The target was the RlpA-like protein double-psi beta-barrel domain-containing protein from Xylariomycetidae.

Target sequence: MVHFTSVALAMASAIGLAAANLSGDMTYYAPGLGSCGGTNSESDAIVALSYLQYNGANPCGKTIKITLNGKTTTAKVVDKCMGCAEDAIDVSPSVFEDLADLSVGRTVVDWEFTD

Starting minibinder sequence: MTLEELKQIRPSNDKDLQRAGLKQMGASDDEIEEFLDLLEKYYENEDEETFRKIDELVNRTPIKNYVDGFLQ

This is the structural model for those sequences.
Amino acid sequence: MVHFTSVALAMASAIGLAAANLSGDMTYYAPGLGSCGGTNSESDAIVALSYLQYNGANPCGKTIKITLNGKTTTAKVVDKCMGCAEDAIDVSPSVFEDLADLSVGRTVVDWEFTD
Amino acid sequence: MTLEELKQIRPSNDKDLQRAGLKQMGASDDEIEEFLDLLEKYYENEDEETFRKIDELVNRTPIKNYVDGFLQ
């Protein structure tokens, strides 16, 4: 019986040193008064993060970079998504449209905090 | 519930996100659908009777946990 656990851990460690990169679903919503206290519109480059991202942290005002199929865009955290899985993001229609047609509705993206 | 608290509850274009959040907080399917229907009606007309119905529903169900989550 062969154990490969040590190899997997080493590769994960190398990835952690290079950058924190997350993967999850991206959806979009109609912005308004947000949990971070500001008000935004559908044309603003903004994102709501999962409520799980707020545990012991305050991501309000931070910027994320979002990547889909080689395309990238950025968004500022202004809101909280109570129904999102930990690494899922809910963006303005403007941010979604930078990466995919709105008719897609939901797609898996890579993202990371930039600041 | 205040009007400011209600205004922070914005519908996603993916309603499954709202349902998932409400269910995670302990709301039943019937409570969830009633809440989403009232929210939609309120955002169309913003009348006081609909607001009172939302406030009553929130205060008597686990939906209060969902609403409180936006304020933490």

All structures and outcomes described here were predicted computationally, and none was tested by experiment.

## Trial 1: G69R+F70K

The modelled interface improved with G69R+F70K, in the binder's fifth helix. G69 had offered only a backbone hydrogen bond to target K80. Arginine kept it, lay against target Y51 and M82, and hydrogen-bonded to target N55.

K70 preserved the phenylalanine's backbone bond to target S35 and its packing on M82, while adding a salt bridge to target D79 and hydrogen bonds to S35 and the K80 backbone. Long basic side chains can pack with their stems and bond with their tips, which probably suited this mixed surface. Neither replacement was tested alone, and both entered the parent, the best design so far.

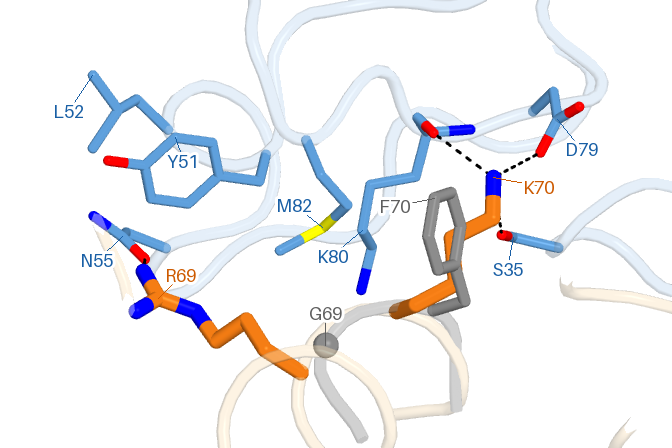
G69R+F70K near target S35, Y51, N55, D79, K80 and M82, with old side chains gray, new ones orange and target residues blue. Throughout, dashed lines are the polar contacts of just the one model drawn; the text follows the consensus of the predictions, so the two can differ.

## Trial 2: Q8T+A20N

Q8T+A20N was predicted to be advantageous. In the first helix, T8 rested on target L33 as glutamine had, while position 20 in the second helix still only grazed target G83. The contacts shifted elsewhere: binder K7 met target L33 and binder R10 met target Y29 and P31, whereas binder L17 left target G83 and binder M25 left target Y51 and M82. A small repositioning may explain the gain, which the replaced residues' own contacts did not. Both replacements were carried forward.

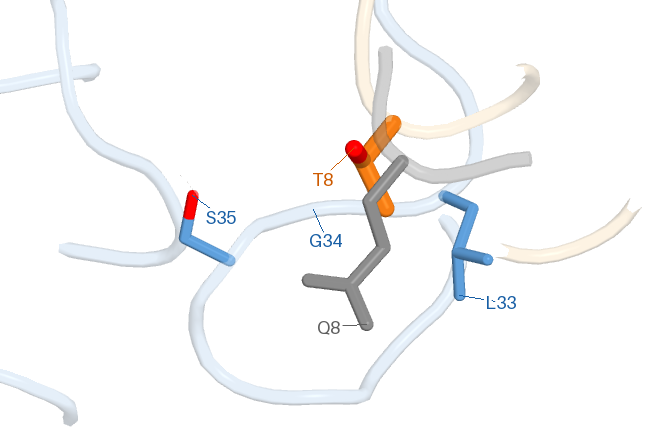
Q8T beside target L33, G34 and S35.

## Trial 3: K7R+L17G

The K7R+L17G variant was predicted to bind far worse than the parent and was set aside. L17, in the second helix, had packed against target T27 and C84, but glycine merely brushed target G83. R7 lost most of the lysine's contact with target L33, and the backbone bond from binder P11 to target A30 disappeared. Glycine removes hydrophobic surface and tends to loosen helices, although either replacement could have contributed.

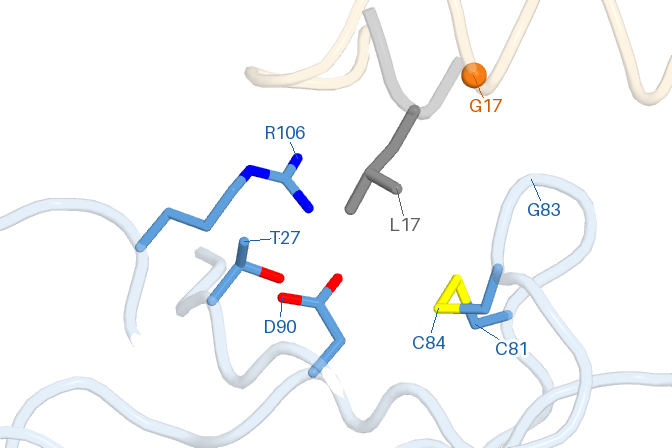
L17G with target T27, G83 and C84 among the surrounding residues.

## Trial 4: D14Q+R69A

D14Q+R69A was predicted to be tolerated, with no clear gain, so the parent stayed. In the loop after the first helix, Q14 still touched target T27 but gave up the aspartate's salt bridge to target R106. A69 retained the backbone bond to target K80 and the packing on M82. These were the arginine's only steady contacts in this parent, which may explain why shortening it seemed to cost little. New contacts from binder R10 to target L33 and binder M25 to target Y51 may also have offset losses.

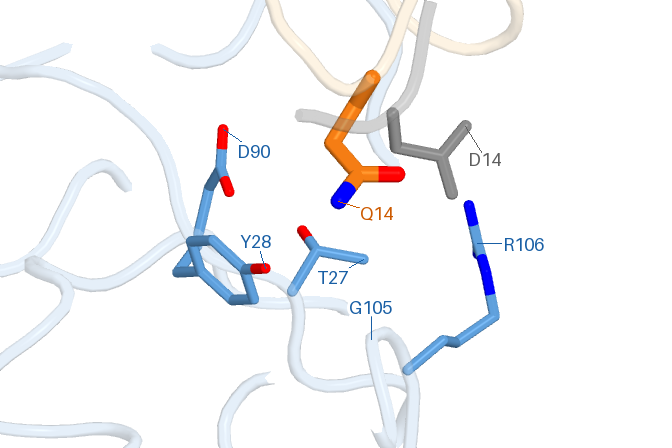
D14Q near target T27, D90 and R106.

## Trial 5: E4D+K7I

With E4D+K7I, the modelled interface deteriorated sharply, and neither replacement was kept. E4 and K7 had both reached from the first helix to target L33, which their shorter successors hardly touched. Binder P11 also lost its backbone bond to target A30. Aspartate conserves charge and isoleucine is hydrophobic, but these properties apparently could not substitute for the reach or helix preference of the original pair.

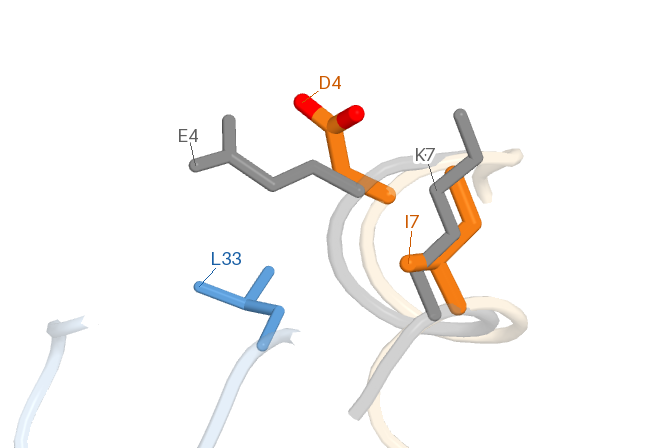
E4D+K7I beside target L33.

## Trial 6: N20A+Q24A

N20A+Q24A was predicted to bind better and became the parent, restoring the starting alanine at position 20. That position remained marginal to target G83, while A24 surrendered the glutamine's hydrogen bond to target Y51. Binder M25 now packed against Y51, and binder L17 against target G83. Binder R10 exchanged its packing on target Y29 and P31 for a hydrogen bond to the L33 backbone. Small, helix-favoring alanines may have let the second helix settle more comfortably. The bond from binder P11 to target A30 vanished here too, suggesting that it was dispensable.

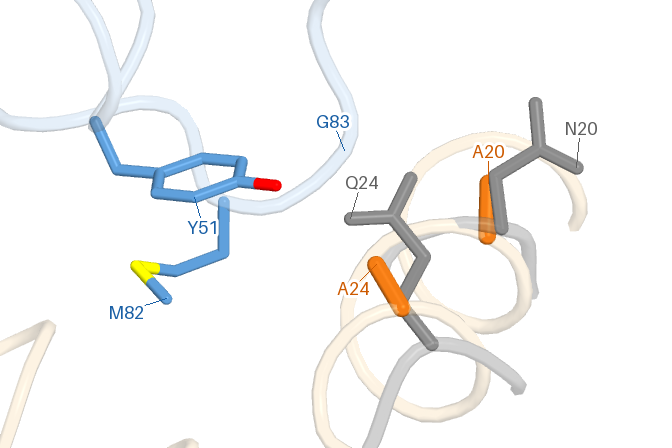
N20A+Q24A opposite target Y51, M82 and G83.

## Trial 7: D14I+L17V

D14I+L17V was predicted to be strongly damaging and was dropped. I14 traded the salt bridge to target R106 for packing on target T27 and G105. V17 still touched target G83, but binder R10 lost its bond to target L33. Because the salt bridge had been expendable in trial 4, its loss was probably not the whole cause. Beta-branched side chains may have fitted the loop or helix poorly.

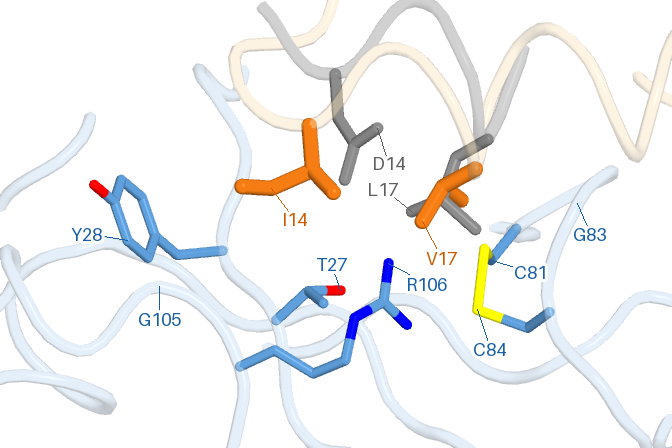
D14I+L17V near target T27, G83, G105 and R106.

## Trial 8: E4M+K70S

Much worse binding was predicted for E4M+K70S, leaving the parent unchanged. S70 kept the backbone bond to target S35 and contact with M82, but lost the lysine's salt bridge to target D79 and its side-chain bonds to S35 and K80. M4 gained packing on target L33, and binder S12 and N13 formed hydrogen bonds to target Y28, while binder R10 and L17 lost contacts. The missing lysine network was a plausible main cost, though it was not isolated.

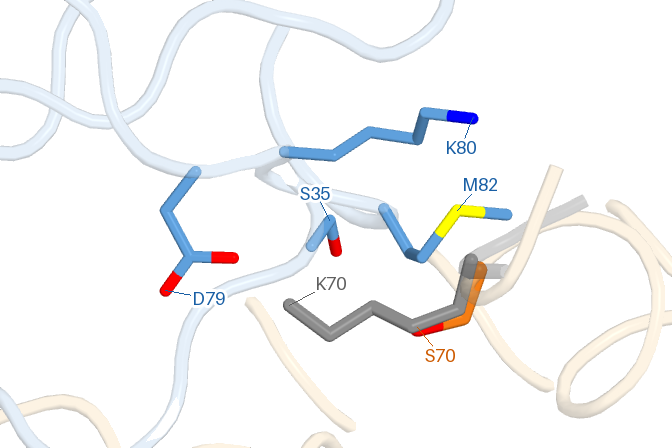
K70S among target S35, D79, K80 and M82.

## Trial 9: R10L+K70F

R10L+K70F was predicted to be severely damaging and was not retained. In the parent, R10 lay against target G32 and bonded to the L33 backbone, while K70 paired with target D79. Neither hydrophobic replacement could supply such polar interactions, but the variant had no reliable placement from which to read new contacts. The starting design had docked with F70, so phenylalanine was not in itself incompatible with the site.

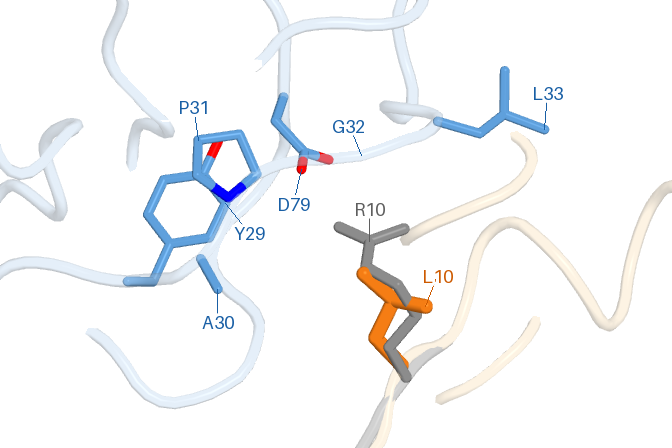
R10L laid onto the parent's pose, near target Y29, P31, G32 and L33.

## Trial 10: T8L+M25V

The modelled interface deteriorated greatly with T8L+M25V, and the parent stood. L8 kept contact with target L33 and extended to G34. In the second helix, however, V25 made no lasting contact where methionine had spanned target Y51 and M82. Side-chain hydrogen bonds from binder R69 to target N55 and binder K70 to target S35 also disappeared. Valine was probably too short to fill the methionine's place and support these neighbors.

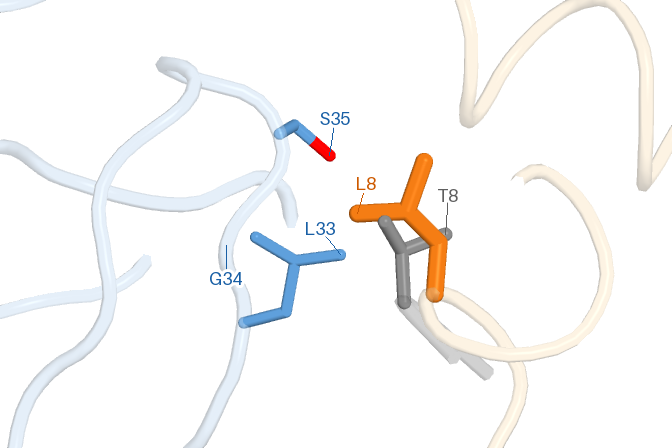
T8L alongside target L33, G34 and S35.

## Trial 11: A24I+R69I

A24I+R69I was predicted to bind worse and was not adopted. I24 only skimmed target Y51, M82 and G83. I69 preserved the arginine's packing on target Y51 and M82 and its backbone bond to K80, but could not hydrogen-bond to target N55. This suggested that the polar tip was useful in this parent, although added bulk at position 24 could also have mattered.

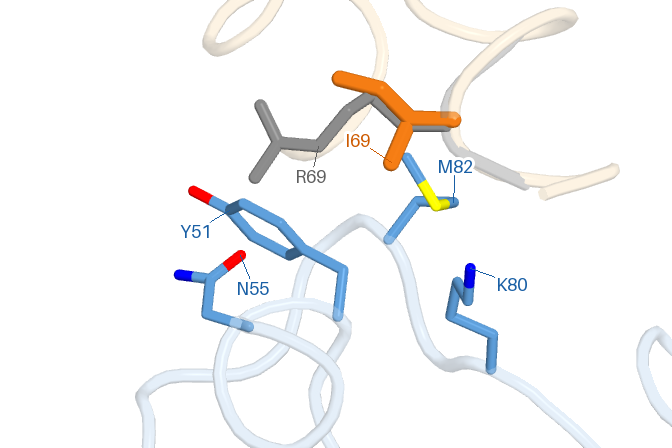
R69I near target Y51, N55, K80 and M82.

## Trial 12: A20L+Y66E

Predictions marked A20L+Y66E as highly damaging, and it was discarded. Y66, in the fifth helix, had rested on target M82, while A20 had scarcely reached target G83. The variant could not be positioned with confidence. Putting a carboxylate beside methionine in place of an aromatic ring was a likely penalty, and leucine may have crowded the second helix's approach.

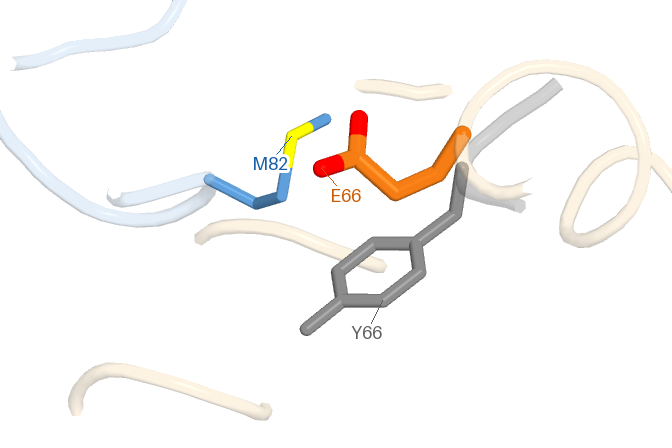
Y66E superimposed on the parent's pose beside target M82.

## Trial 13: T8K+R69K

T8K+R69K was predicted to bind much worse, so the parent was kept. K8 touched target L33 as threonine had. K69 maintained the contacts with target K80 and M82 but lost those with Y51 and N55, and binder K70 lost its side-chain bond to target S35. Positive charge alone apparently did not reproduce arginine's broad, flat tip. Since alanine had been tolerated at position 69 in an earlier parent, K8 may well have shared the blame.

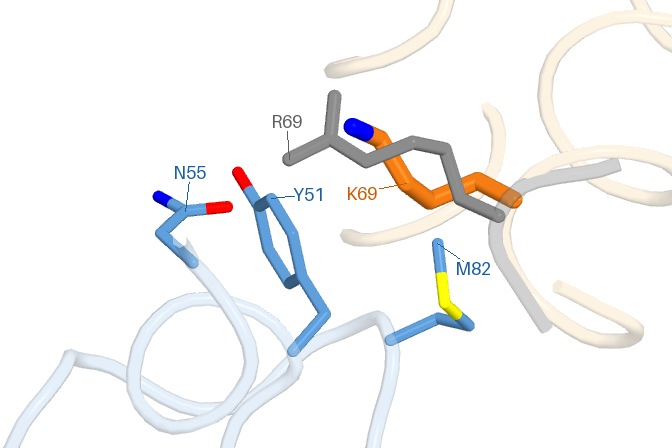
R69K facing target Y51, N55 and M82.

## Trial 14: R69K+Q72W

R69K+Q72W was predicted to be very damaging and went no further. The terminal Q72 had bonded through its backbone to target K80, and R69 had engaged target Y51, N55, K80 and M82. No dependable arrangement emerged for the variant. Lysine may again have lost the arginine's contacts, but its effect could not be separated from that of a bulky terminal tryptophan.

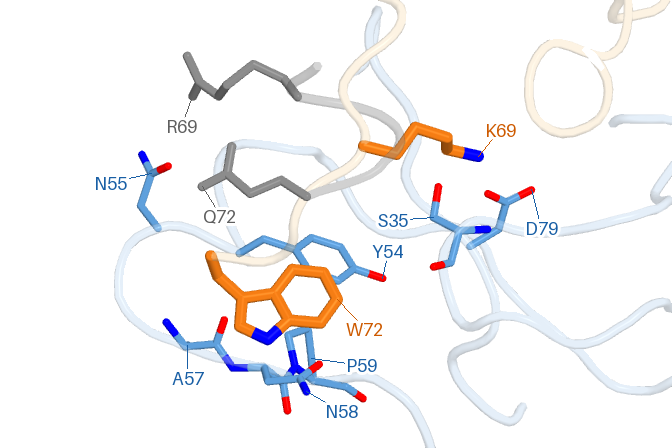
R69K+Q72W laid onto the parent's pose, near target S35, Y54, N55 and D79.

## Trial 15: G21Y+M25I

Under G21Y+M25I, the modelled interface deteriorated markedly, and the pair was rejected. Y21 packed on target M82, which glycine had only skirted, but I25 lost the methionine's hold on target Y51 and M82. As in trial 10, binder R69 and K70 lost side-chain bonds to target N55 and S35. The recurrence suggested that beta-branched residues suited position 25 poorly, though tyrosine may also have wedged the second helix away.

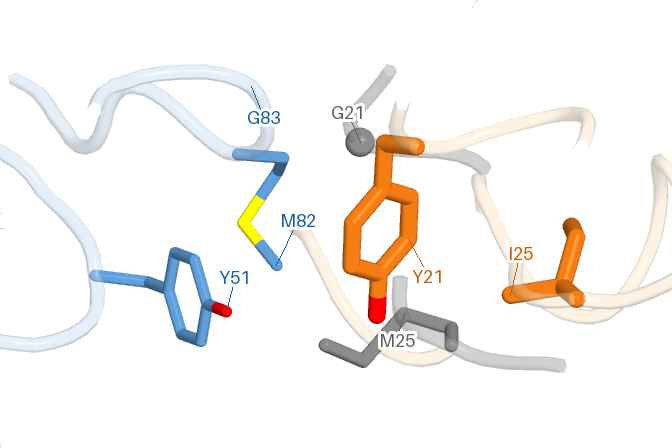
G21Y+M25I opposite target Y51, M82 and G83.

## Trial 16: D14P+Y66I

The D14P+Y66I variant was predicted to bind far worse and did not displace the parent. D14 had paired with target R106, and Y66 had covered target M82. The new contacts were unknown because the docking was uncertain. Proline could have distorted the loop, and isoleucine lacks the aromatic face that often pairs well with methionine.

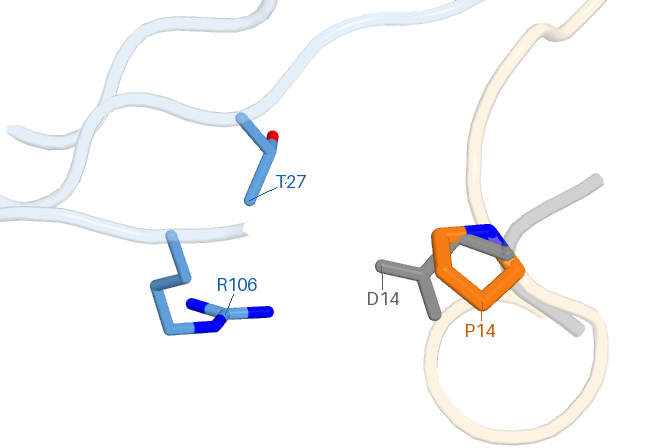
D14P overlaid on the parent's pose near target T27 and R106.

## Trial 17: R10F+D14L

R10F+D14L was predicted to be heavily damaging and was left behind. It removed the loop side chains that had bonded to the target's L33 backbone and R106, and no trustworthy bound structure resulted. This loop probably needed some polar character, although the cost of each replacement remained unresolved.

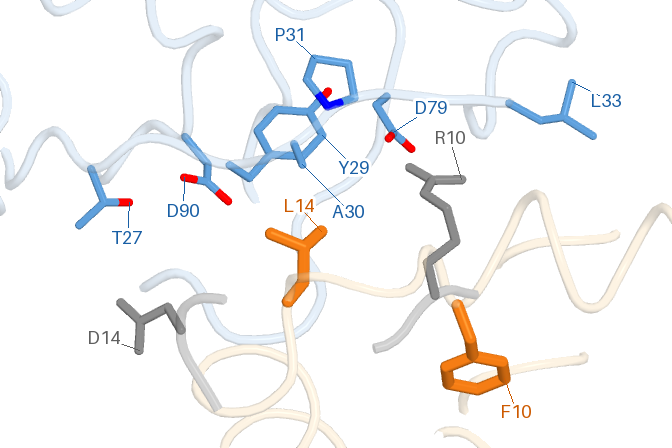
R10F+D14L placed on the parent's pose, near target T27, Y29, P31 and L33.

## Trial 18: R10M+A24G

Far worse binding was predicted for R10M+A24G, and the parent remained. R10 had contacted target G32 and L33, whereas A24 had hardly met target Y51. The variant's position was too uncertain to assign contacts. Methionine mimics arginine's flexible stem without its hydrogen-bond donors, and glycine may have destabilized the second helix.

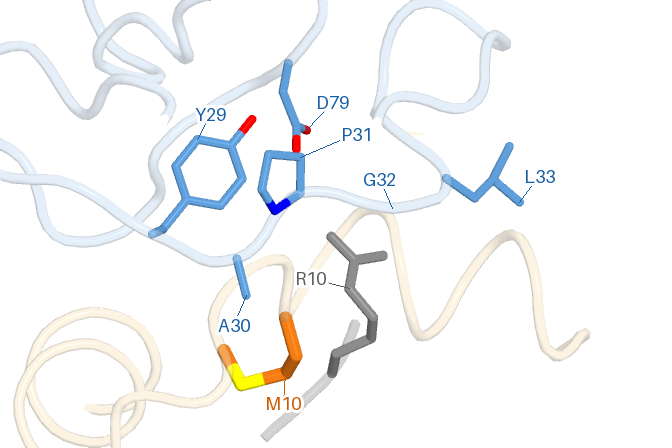
R10M laid onto the parent's pose beside target Y29, P31, G32 and L33.

## The final design and the target's preferences

The best design was the variant from trial 6, which differed from the start by Q8T+Q24A+G69R+F70K. It was predicted to bind far better than the starting design, with a confidently modelled interface.

Final sequence: MTLEELKTIRPSNDKDLQRAGLKAMGASDDEIEEFLDLLEKYYENEDEETFRKIDELVNRTPIKNYVDRKLQ

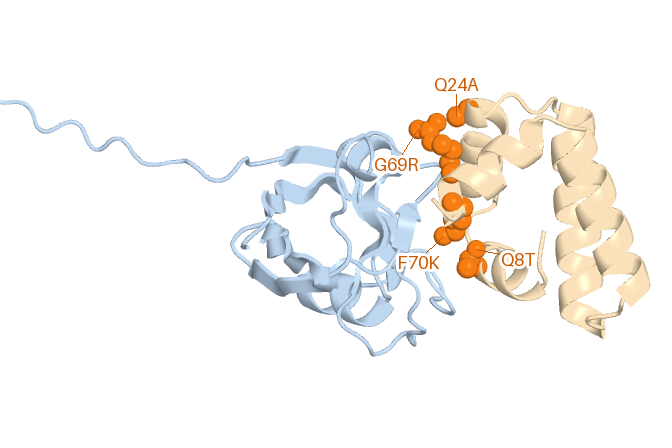
The final complex, with the target pale blue, the binder pale orange and side chains that differ from the start as orange spheres.

The predictions favored long basic side chains in the fifth helix: lysine at 70 for target S35, D79 and K80, and arginine at 69 where it could reach target Y51 and N55. Around target M82 and G83, they favored an aromatic Y66, a flexible M25 and a hydrophobic L17, with small residues at binder positions 20, 21 and 24. Target L33 was best served by binder K7, T8 and a hydrogen-bonding R10. Position 14 appeared to prefer a polar residue, with aspartate pairing with target R106 and glutamine tolerated.

The predictions disfavored variants with hydrophobic residues at binder positions 10 or 14, shorter side chains at 7, 17 or 70, beta-branching at 25, or no ring at 66. Because the replacements came in pairs, these individual preferences remained inferences. Extra packing elsewhere generally failed to rescue a design that had lost the reach of M25 or the polar bonds of K70.